The target is a DUF2141 domain-containing protein from Sphingomonadales. Its site is a largely hydrophobic patch, where phenylalanine-bearing strands are bordered by loops.

Target sequence: MAFEHLLPLATSIFLAAAAPGTTLDLPISNARNTKGVFHICVTAAERQFPDCSKDPAAIKRTVAATTRSVRIGGIPAGRYAVTLFHDENNNQRLDTMLGIPREGFGFSRNPAVRFGAPKFRQVEFQLVPGNNSQPIHLQYLL

Starting design, a 64-residue minibinder: MEELIKFLEKRFGDKMNAWKLMLLYDLVERYKEEEGIEGEIPKIEFTDEQMEELAERFEKEYLQ

Computed backbone of the complex, before any changes:
Amino acid sequence: MAFEHLLPLATSIFLAAAAPGTTLDLPISNARNTKGVFHICVTAAERQFPDCSKDPAAIKRTVAATTRSVRIGGIPAGRYAVTLFHDENNNQRLDTMLGIPREGFGFSRNPAVRFGAPKFRQVEFQLVPGNNSQPIHLQYLL
Amino acid sequence: MEELIKFLEKRFGDKMNAWKLMLLYDLVERYKEEEGIEGEIPKIEFTDEQMEELAERFEKEYLQ
């Protein structure tokens, strides 16, 4: 009957409550087909945006292109951008013709894209404790 | 743009993904304005010296 049997009351710390971050829902719309996968990146790093391959802290998800929404929990509060691309042939690349995307892509806040990339400030958003939502509308230039 | 893209893909290899190619279009637009070059960006072509200069700027701005 040591202090450890009293731990059930102290274990009511519910360690989960001591570390809740943000939860981000990413509803996905406008996919032209369900072939292949979506590649998703959540990043706070502006330097090489929209390419987050060099951000070791980026949160990356690959989901079937049948997926209508992705939920990501445990994200520290802060400012983030999301990139998404529809990899229809599952070759792990956003395919291009003359440097123009041939497959679908999207960004948080859904900026209009013609040539070039959106700037981080155009797509960044705040994650606050609790639930956050950022709908991603796929865009196809070709 | 076709020769420039091939030049950069040869030089930088797998670092030239679609995201980087979108950034290349931003660089080319600025370069075109700076140099007073006429033409539509998708069809514009560059001299070997221009391609070398663009490659150095691209690496400095986007690959470091």
């Amino acid at each position: 009957m040591a202090f450890e049997h009293l731990l059930p009351l102290a274990t009511s710390i519910f360690l989960a409550a001591a570390a809740p971050g943000t939860t981000l829902d990413l509803p996905i719309s406008n996919a032209r087909n369900t072939k292949g996968v979506f590649h998703i990146c959540v990043t706070a790093a502006e330097r090489q945006f929209p390419d987050c391959s060099k951000d070791p802290a980026a949160i990356k998800r690959t989901v079937a292109a049948t997926t209508r929404s992705v939920r990501i929990g445990g994200i520290p509060a802060g400012r983030y951008a999301v990139t998404l691309f529809h990899d229809e042939n599952n070759n792990q690349r956003l395919d291009t013709m003359l440097g123009i995307p041939r497959e679908g892509f999207g960004f948080s806040r859904n900026p209009a894209v013609r040539f070039g990339a959106p700037k981080f400030r155009q797509v960044e958003f705040q994650l606050v404790p609790g639930n956050n939502s950022q709908p991603i509308h796929l865009q196809y230039l070709l | 743009m076709e020769e420039l893209i091939k030049f950069l893909e040869k030089r930088f290899g797998d670092k030239m993904n679609a995201w980087k190619l979108m950034l290349l279009y931003d660089l080319v637009e600025r370069y075109k304005e700076e140099e007073g070059i006429e033409g539509e960006i998708p069809k514009i072509e560059f001299t070997d010296e221009q391609m070398e200069e663009l490659a150095e700027r691209f690496e400095k701005e986007y690959l470091q």

All structures and binding outcomes here are computational predictions, not measurements.

The binder starts out making most of its contacts through helix 2. Its W19 lies against target P50, D51, T83, F85, L94, F105 and F107, and its M22 against P101, F107, G116 and A117. Helix 1 reaches target L98, and binder loop residue P42 meets target F115. Each round changes the binder, working from the best design so far.

Round 1 makes M22→Y and Q64→Y, and predicted affinity falls sharply. M22 fitted between target P101, F107 and A117, while the backbone of C-terminal Q64 hydrogen-bonded to target Q48. The variant cannot be placed reliably. A rigid tyrosine may be too bulky for the methionine's space, though the two changes aren't separated.

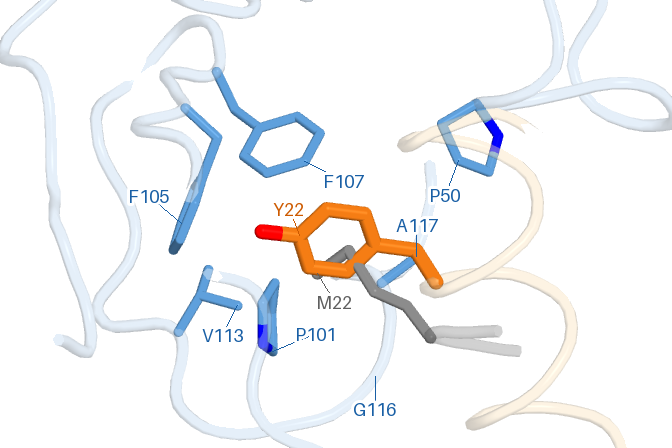
M22→Y near target P101, F105, F107 and A117, with the old side chain gray, the new one orange and target residues blue. Throughout, dashed lines are the polar contacts of just the one model drawn; a bond that most other predictions lack is treated as absent in the text.

Round 2 tries E2→K and Q64→F, leaving predicted affinity about level. In helix 1, lysine rests on target L98 as glutamate did, suggesting that charge matters little there. F64 trades the bond to target Q48 for packing against R47, and binder Y25 picks up target I100. Neither change is kept.

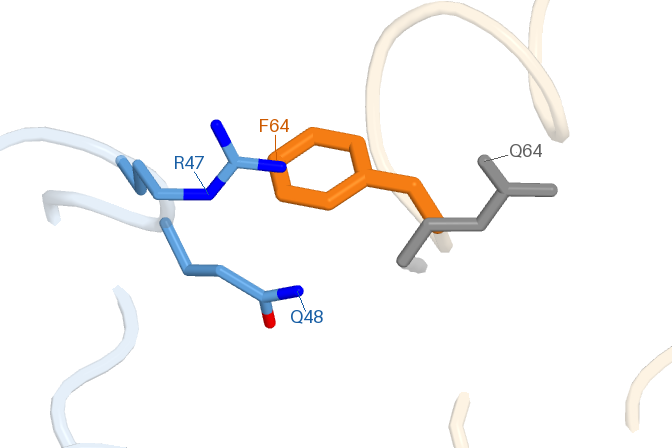
Q64→F beside target R47 and Q48.

Round 3 combines K20→G, M22→F and P42→E, for a large predicted loss. No dependable binding arrangement emerges. Glycine removes the side chain that bonded to target Q48 and formed a salt bridge with D51, and it may also loosen helix 2. A ring at 22 or a charge near target F115 could add to the cost.

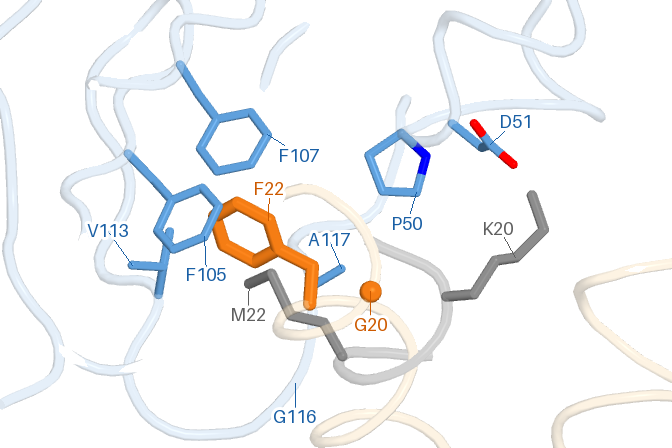
M22→F and K20→G with target P50, D51, F105 and F107.

Round 4 brings D26→N and K60→T, and the result is a better predicted binder. In helix 2, N26 packs against target G116 and hydrogen-bonds to the A117 backbone, just as aspartate did. T60 in helix 3 has no lasting target contact, nor did the lysine, and binder W19 loses target F105. The contacts don't explain the gain, although a neutral amide may be easier to bury against a backbone than a carboxylate. Both changes carry forward.

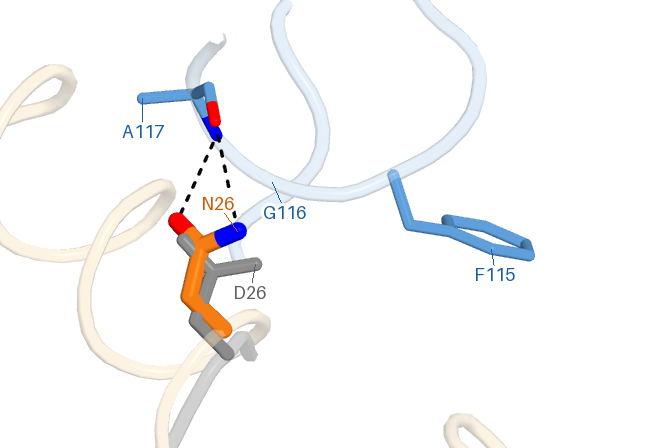
D26→N beside target F115, G116 and A117.

Round 5 tests P42→Y alone, with essentially no change in predicted affinity. The tyrosine doesn't settle on the target, but its loop neighbor I41 takes over the contact with target F115, which may compensate. P42 stays.

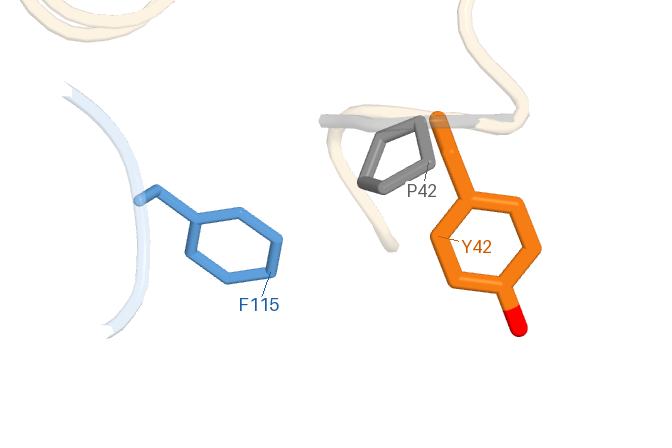
P42→Y with target F115.

Round 6 pairs L21→V with N26→H and is predicted to weaken binding greatly. Both helix 2 positions keep their target partners, G99 for V21 and G116 and A117 for H26. Elsewhere, binder I5 leaves target L98, and binder Q64 loses a backbone bond it had been making to target R47. The local contacts don't account for so large a drop; valine's poor helix propensity or histidine's bulk might.

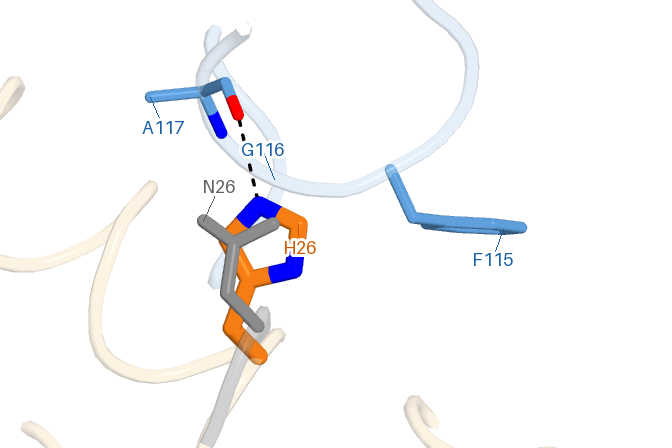
N26→H beside target F115, G116 and A117.

Round 7 makes W19→F and L21→Y, giving a poorer predicted binder. F19 retains most of the tryptophan's partners but no longer reaches target T83, while Y21 lies on target G99 as leucine did. The smaller ring at 19 plausibly fills the hydrophobic patch less completely, though Y21 may contribute.

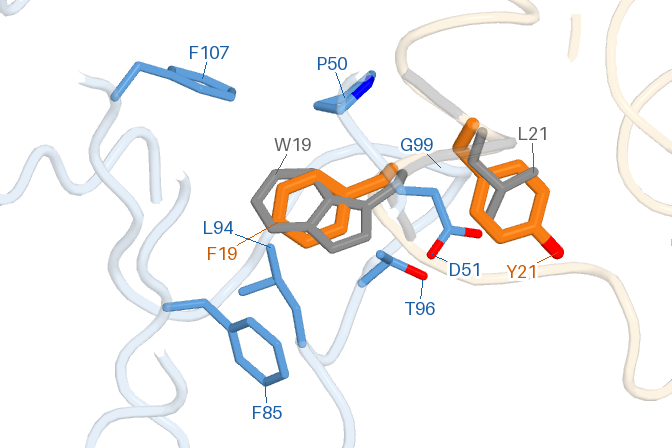
W19→F and L21→Y among target P50, F85, L94, G99 and F107.

Round 8 introduces N17→P and A18→H, and predicted affinity drops steeply. N17, just before helix 2, hydrogen-bonded to target D51, and A18 sat against target L94. Proline cannot donate that bond, and histidine needs far more room than alanine. Either could be responsible, and the variant's position on the target is uncertain.

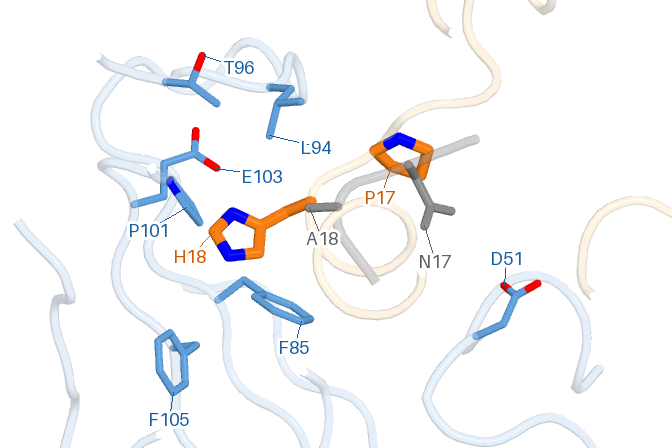
A18→H and N17→P near target D51, F85, L94 and T96.

Round 9, with I5→A, N17→D and P42→D, is expected to be a much weaker binder. These positions had engaged target L98, D51 and F115; now they only graze G99, L94 and F115, respectively. Binder M22 also loses target P101, and binder Y25 lets go of L98 and G99. Repulsion between D17 and target D51 is a reasonable suspect, along with the reduced hydrophobic packing.

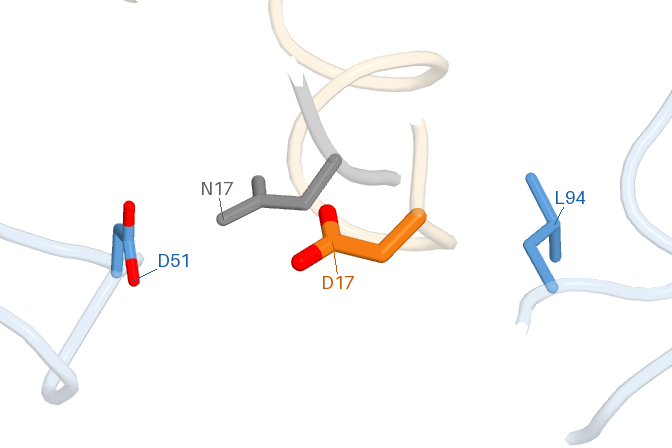
N17→D with target D51 and L94.

Round 10 applies E2→Q, L23→E and P42→S, and the predicted loss is large. L23 in helix 2 had covered target P50, a nonpolar ring that offers a carboxylate nothing to pair with. That seems the likeliest cause, but there is no trustworthy model of the new contacts to confirm it.

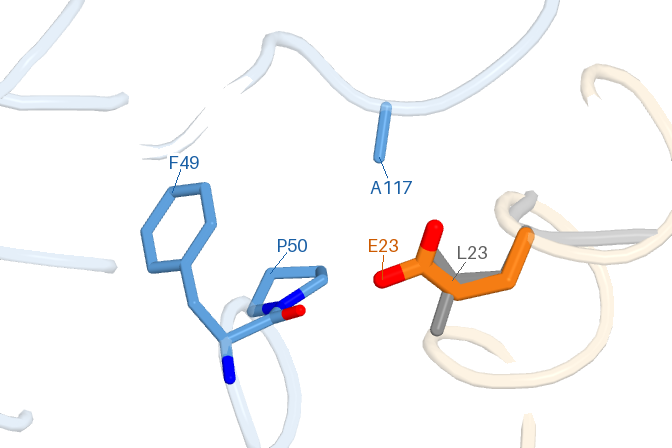
L23→E near target F49, P50 and A117, with the variant overlaid on the earlier design's pose.

Round 11 makes A18→L, L23→V and N26→S, yielding a far poorer predicted binder. How it would sit is unresolved. All three changes reshape the binding face of helix 2: leucine may crowd target L94, while the shorter valine and serine may fall short of target P50 and the A117 backbone.

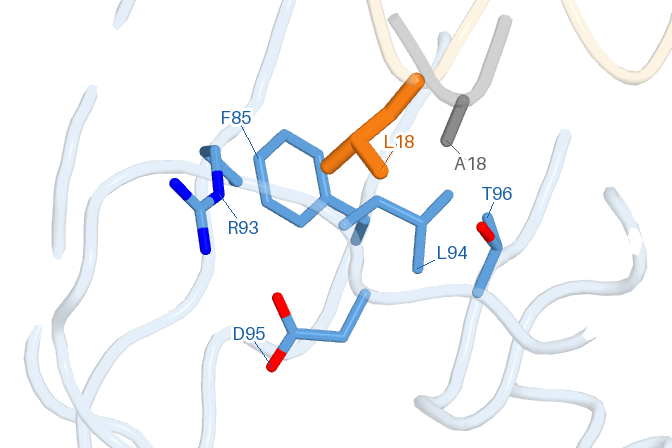
A18→L near target F85, R93, L94 and T96, with the variant superimposed on the earlier design's pose.

Round 12 tries L23→I and Y25→L, and predicted affinity falls a long way. No convincing complex is found. Y25 in helix 2 had packed against target G99 and F115 and hydrogen-bonded to the L98 backbone, a bond leucine's side chain cannot make. Isoleucine keeps position 23 hydrophobic, but its branching may suit the helix or target P50 less well.

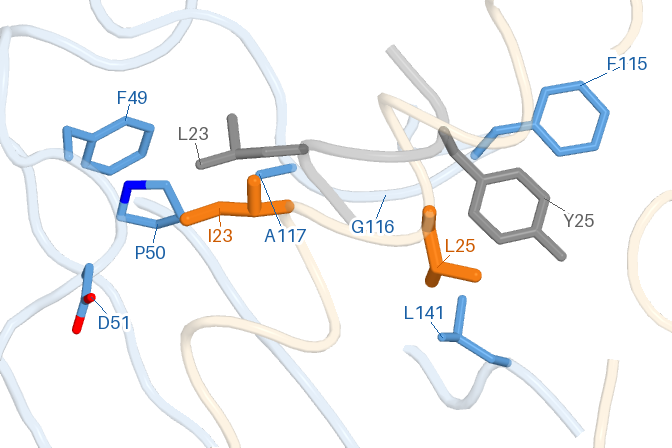
Y25→L and L23→I with target P50, F115, G116 and A117.

Round 13 tests E2→Y alone, and predicted affinity holds about steady. Tyrosine leans on target L98 as glutamate and lysine did, so this helix 1 position appears tolerant. The change is not kept.

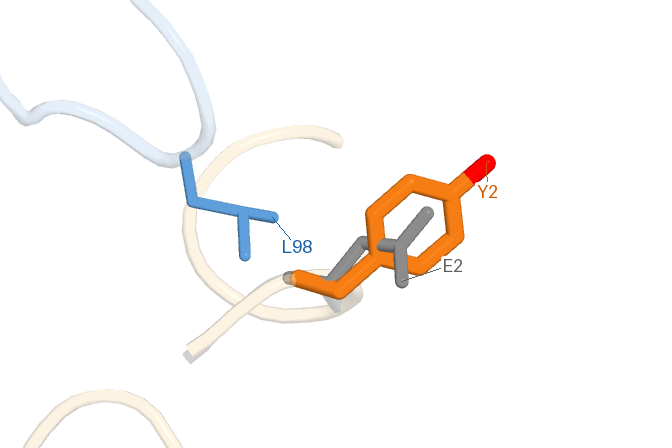
E2→Y beside target L98.

Round 14 pairs K20→M with M22→I, which is predicted to weaken binding severely. The variant has no well-defined placement. M20 cannot form the salt bridge to target D51, and isoleucine may lack methionine's reach among target P101, F105, F107, G116 and A117. Every replacement of M22 so far has fared badly, though always alongside other changes.

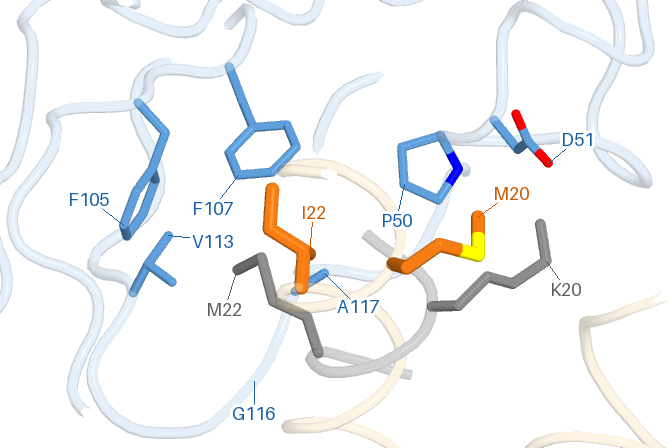
M22→I and K20→M with target D51, F105, F107 and A117.

Round 15 combines I5→N, W19→V and L21→H, for a heavy predicted loss. V19 holds only target P50 and D51, giving up T83, F85, L94 and F107. The binder shifts: H21 moves from target G99 to L94, and N5 leaves L98 to skim T96 and G99. The hydrogen bonds from binder N17 and Y25 disappear, as does M22's contact with target P101. Binder A18 gains target F85 and binder E29 forms a salt bridge with target R114, but these apparently cannot make up for the rest.

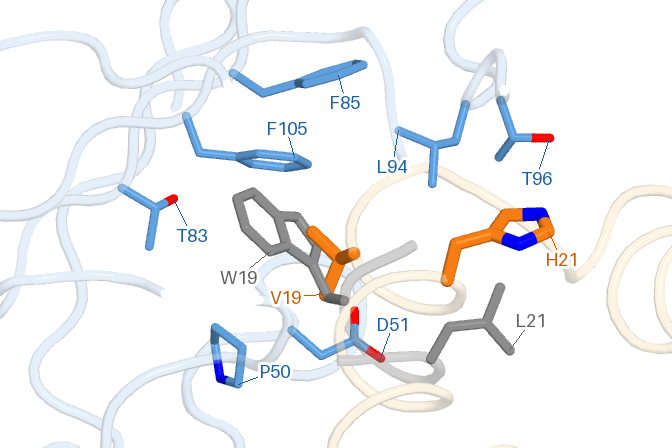
W19→V and L21→H among target P50, D51, T83, F85 and L94.

Round 16 brings I5→Y, Y25→L and P42→H, and the design is expected to be a weaker binder. Y5 exchanges target L98 for a hydrogen bond to R93, and H42 moves from target F115 to L98. L25 touches target F115 and G116 but lacks the bond to L98. Binder W19 gains target L84 and F105 while losing L94, A18 gains F85, and M22 loses P101. The central helix seems to be reseated less favorably, with no single change clearly responsible.

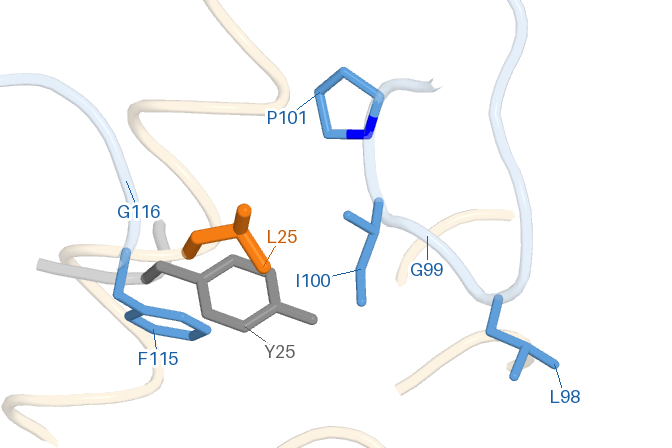
Y25→L near target L98, G99, F115 and G116.

Round 17 makes E2→Y, L21→N and P42→Y, and predicted affinity rises. Where leucine simply packed against target G99, N21 hydrogen-bonds to its backbone, which glycine leaves accessible. Y2 stays on target L98, and Y42 has no persistent contact. Binder M22 adds a backbone-to-backbone bond with target A117 but loses P101, W19 regains target F105, I5 moves from target L98 to G99, and Y25 loses its bond to L98. Each tyrosine was neutral alone, so N21 is the likeliest source of the gain, possibly with their help. All three carry forward.

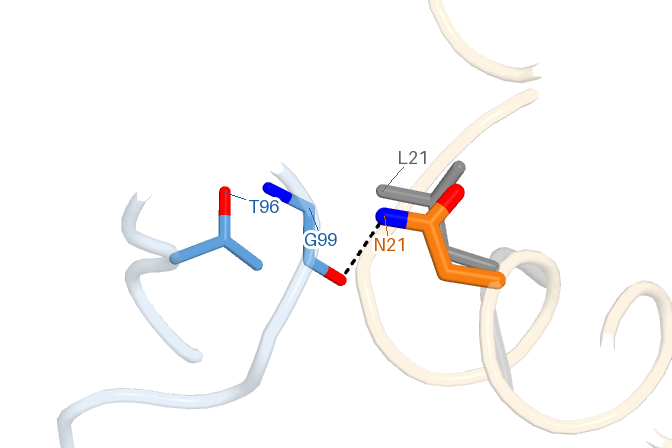
L21→N beside target T96 and G99.

Round 18 tests I41→P alone and is predicted to strengthen binding. Isoleucine had been touching target F115, whereas proline makes no stable contact, so the benefit is probably indirect, perhaps from a stiffer loop. Binder M22 recovers target P101 while losing F107, L23 gains target A117, and Y25 gains target G116. Binder Q64 loses its backbone bond to target R47. In this design, the neighboring Y42 packs against target G99, I100 and F115 and hydrogen-bonds to the G99 backbone. The change is kept.

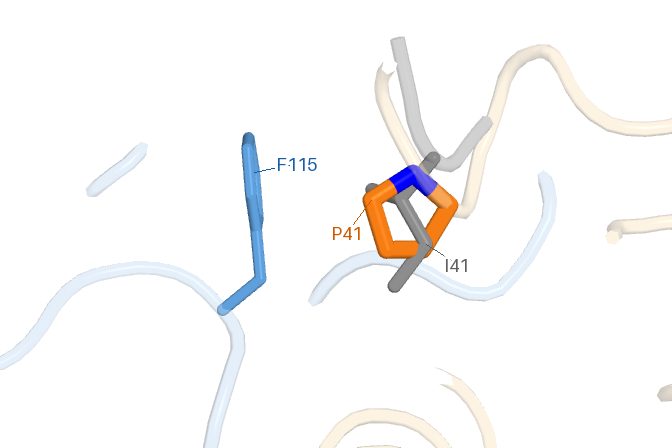
I41→P with target F115.

The best design overall comes from round 18 and carries E2→Y, L21→N, D26→N, I41→P, P42→Y and K60→T. It is a far better predicted binder than the start, and its interface is modelled with confidence.

Final sequence: MYELIKFLEKRFGDKMNAWKNMLLYNLVERYKEEEGIEGEPYKIEFTDEQMEELAERFETEYLQ

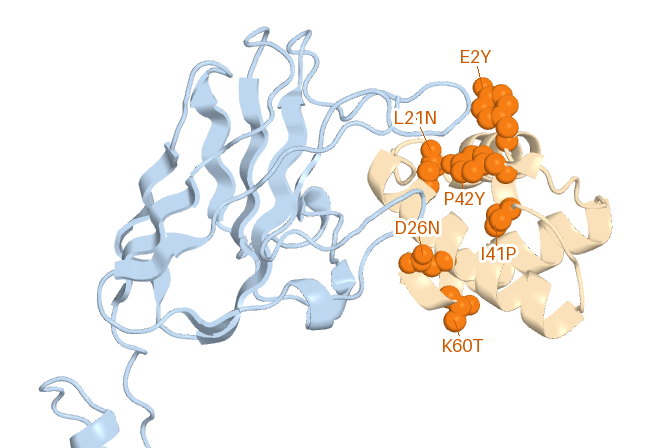
The final complex, with the target pale blue, the binder pale orange and side chains that differ from the start as orange spheres.

Against this target, the predictions favor a helix with a closely fitted hydrophobic face. That means a large aromatic at binder position 19 for target F85, L94, F105 and F107, a flexible methionine at 22, a small residue at 18, leucine at 23 over target P50, and tyrosine at 25 against target F115. Most of these preferences are inferred from changes made in combination.

Around that face, they favor binder N17 and K20 as partners for target D51, and neutral amides at 21 and 26 to bond with the backbone of target G99 and A117. Proline at 41 helps in a loop that already has tyrosine at 42, while positions 2 and 64 appear more forgiving. The changes to avoid, on these predictions, are shrinking W19, putting rings or branched side chains at 22, enlarging A18, replacing L23 or Y25, and removing the partners of target D51 or setting an acid beside it.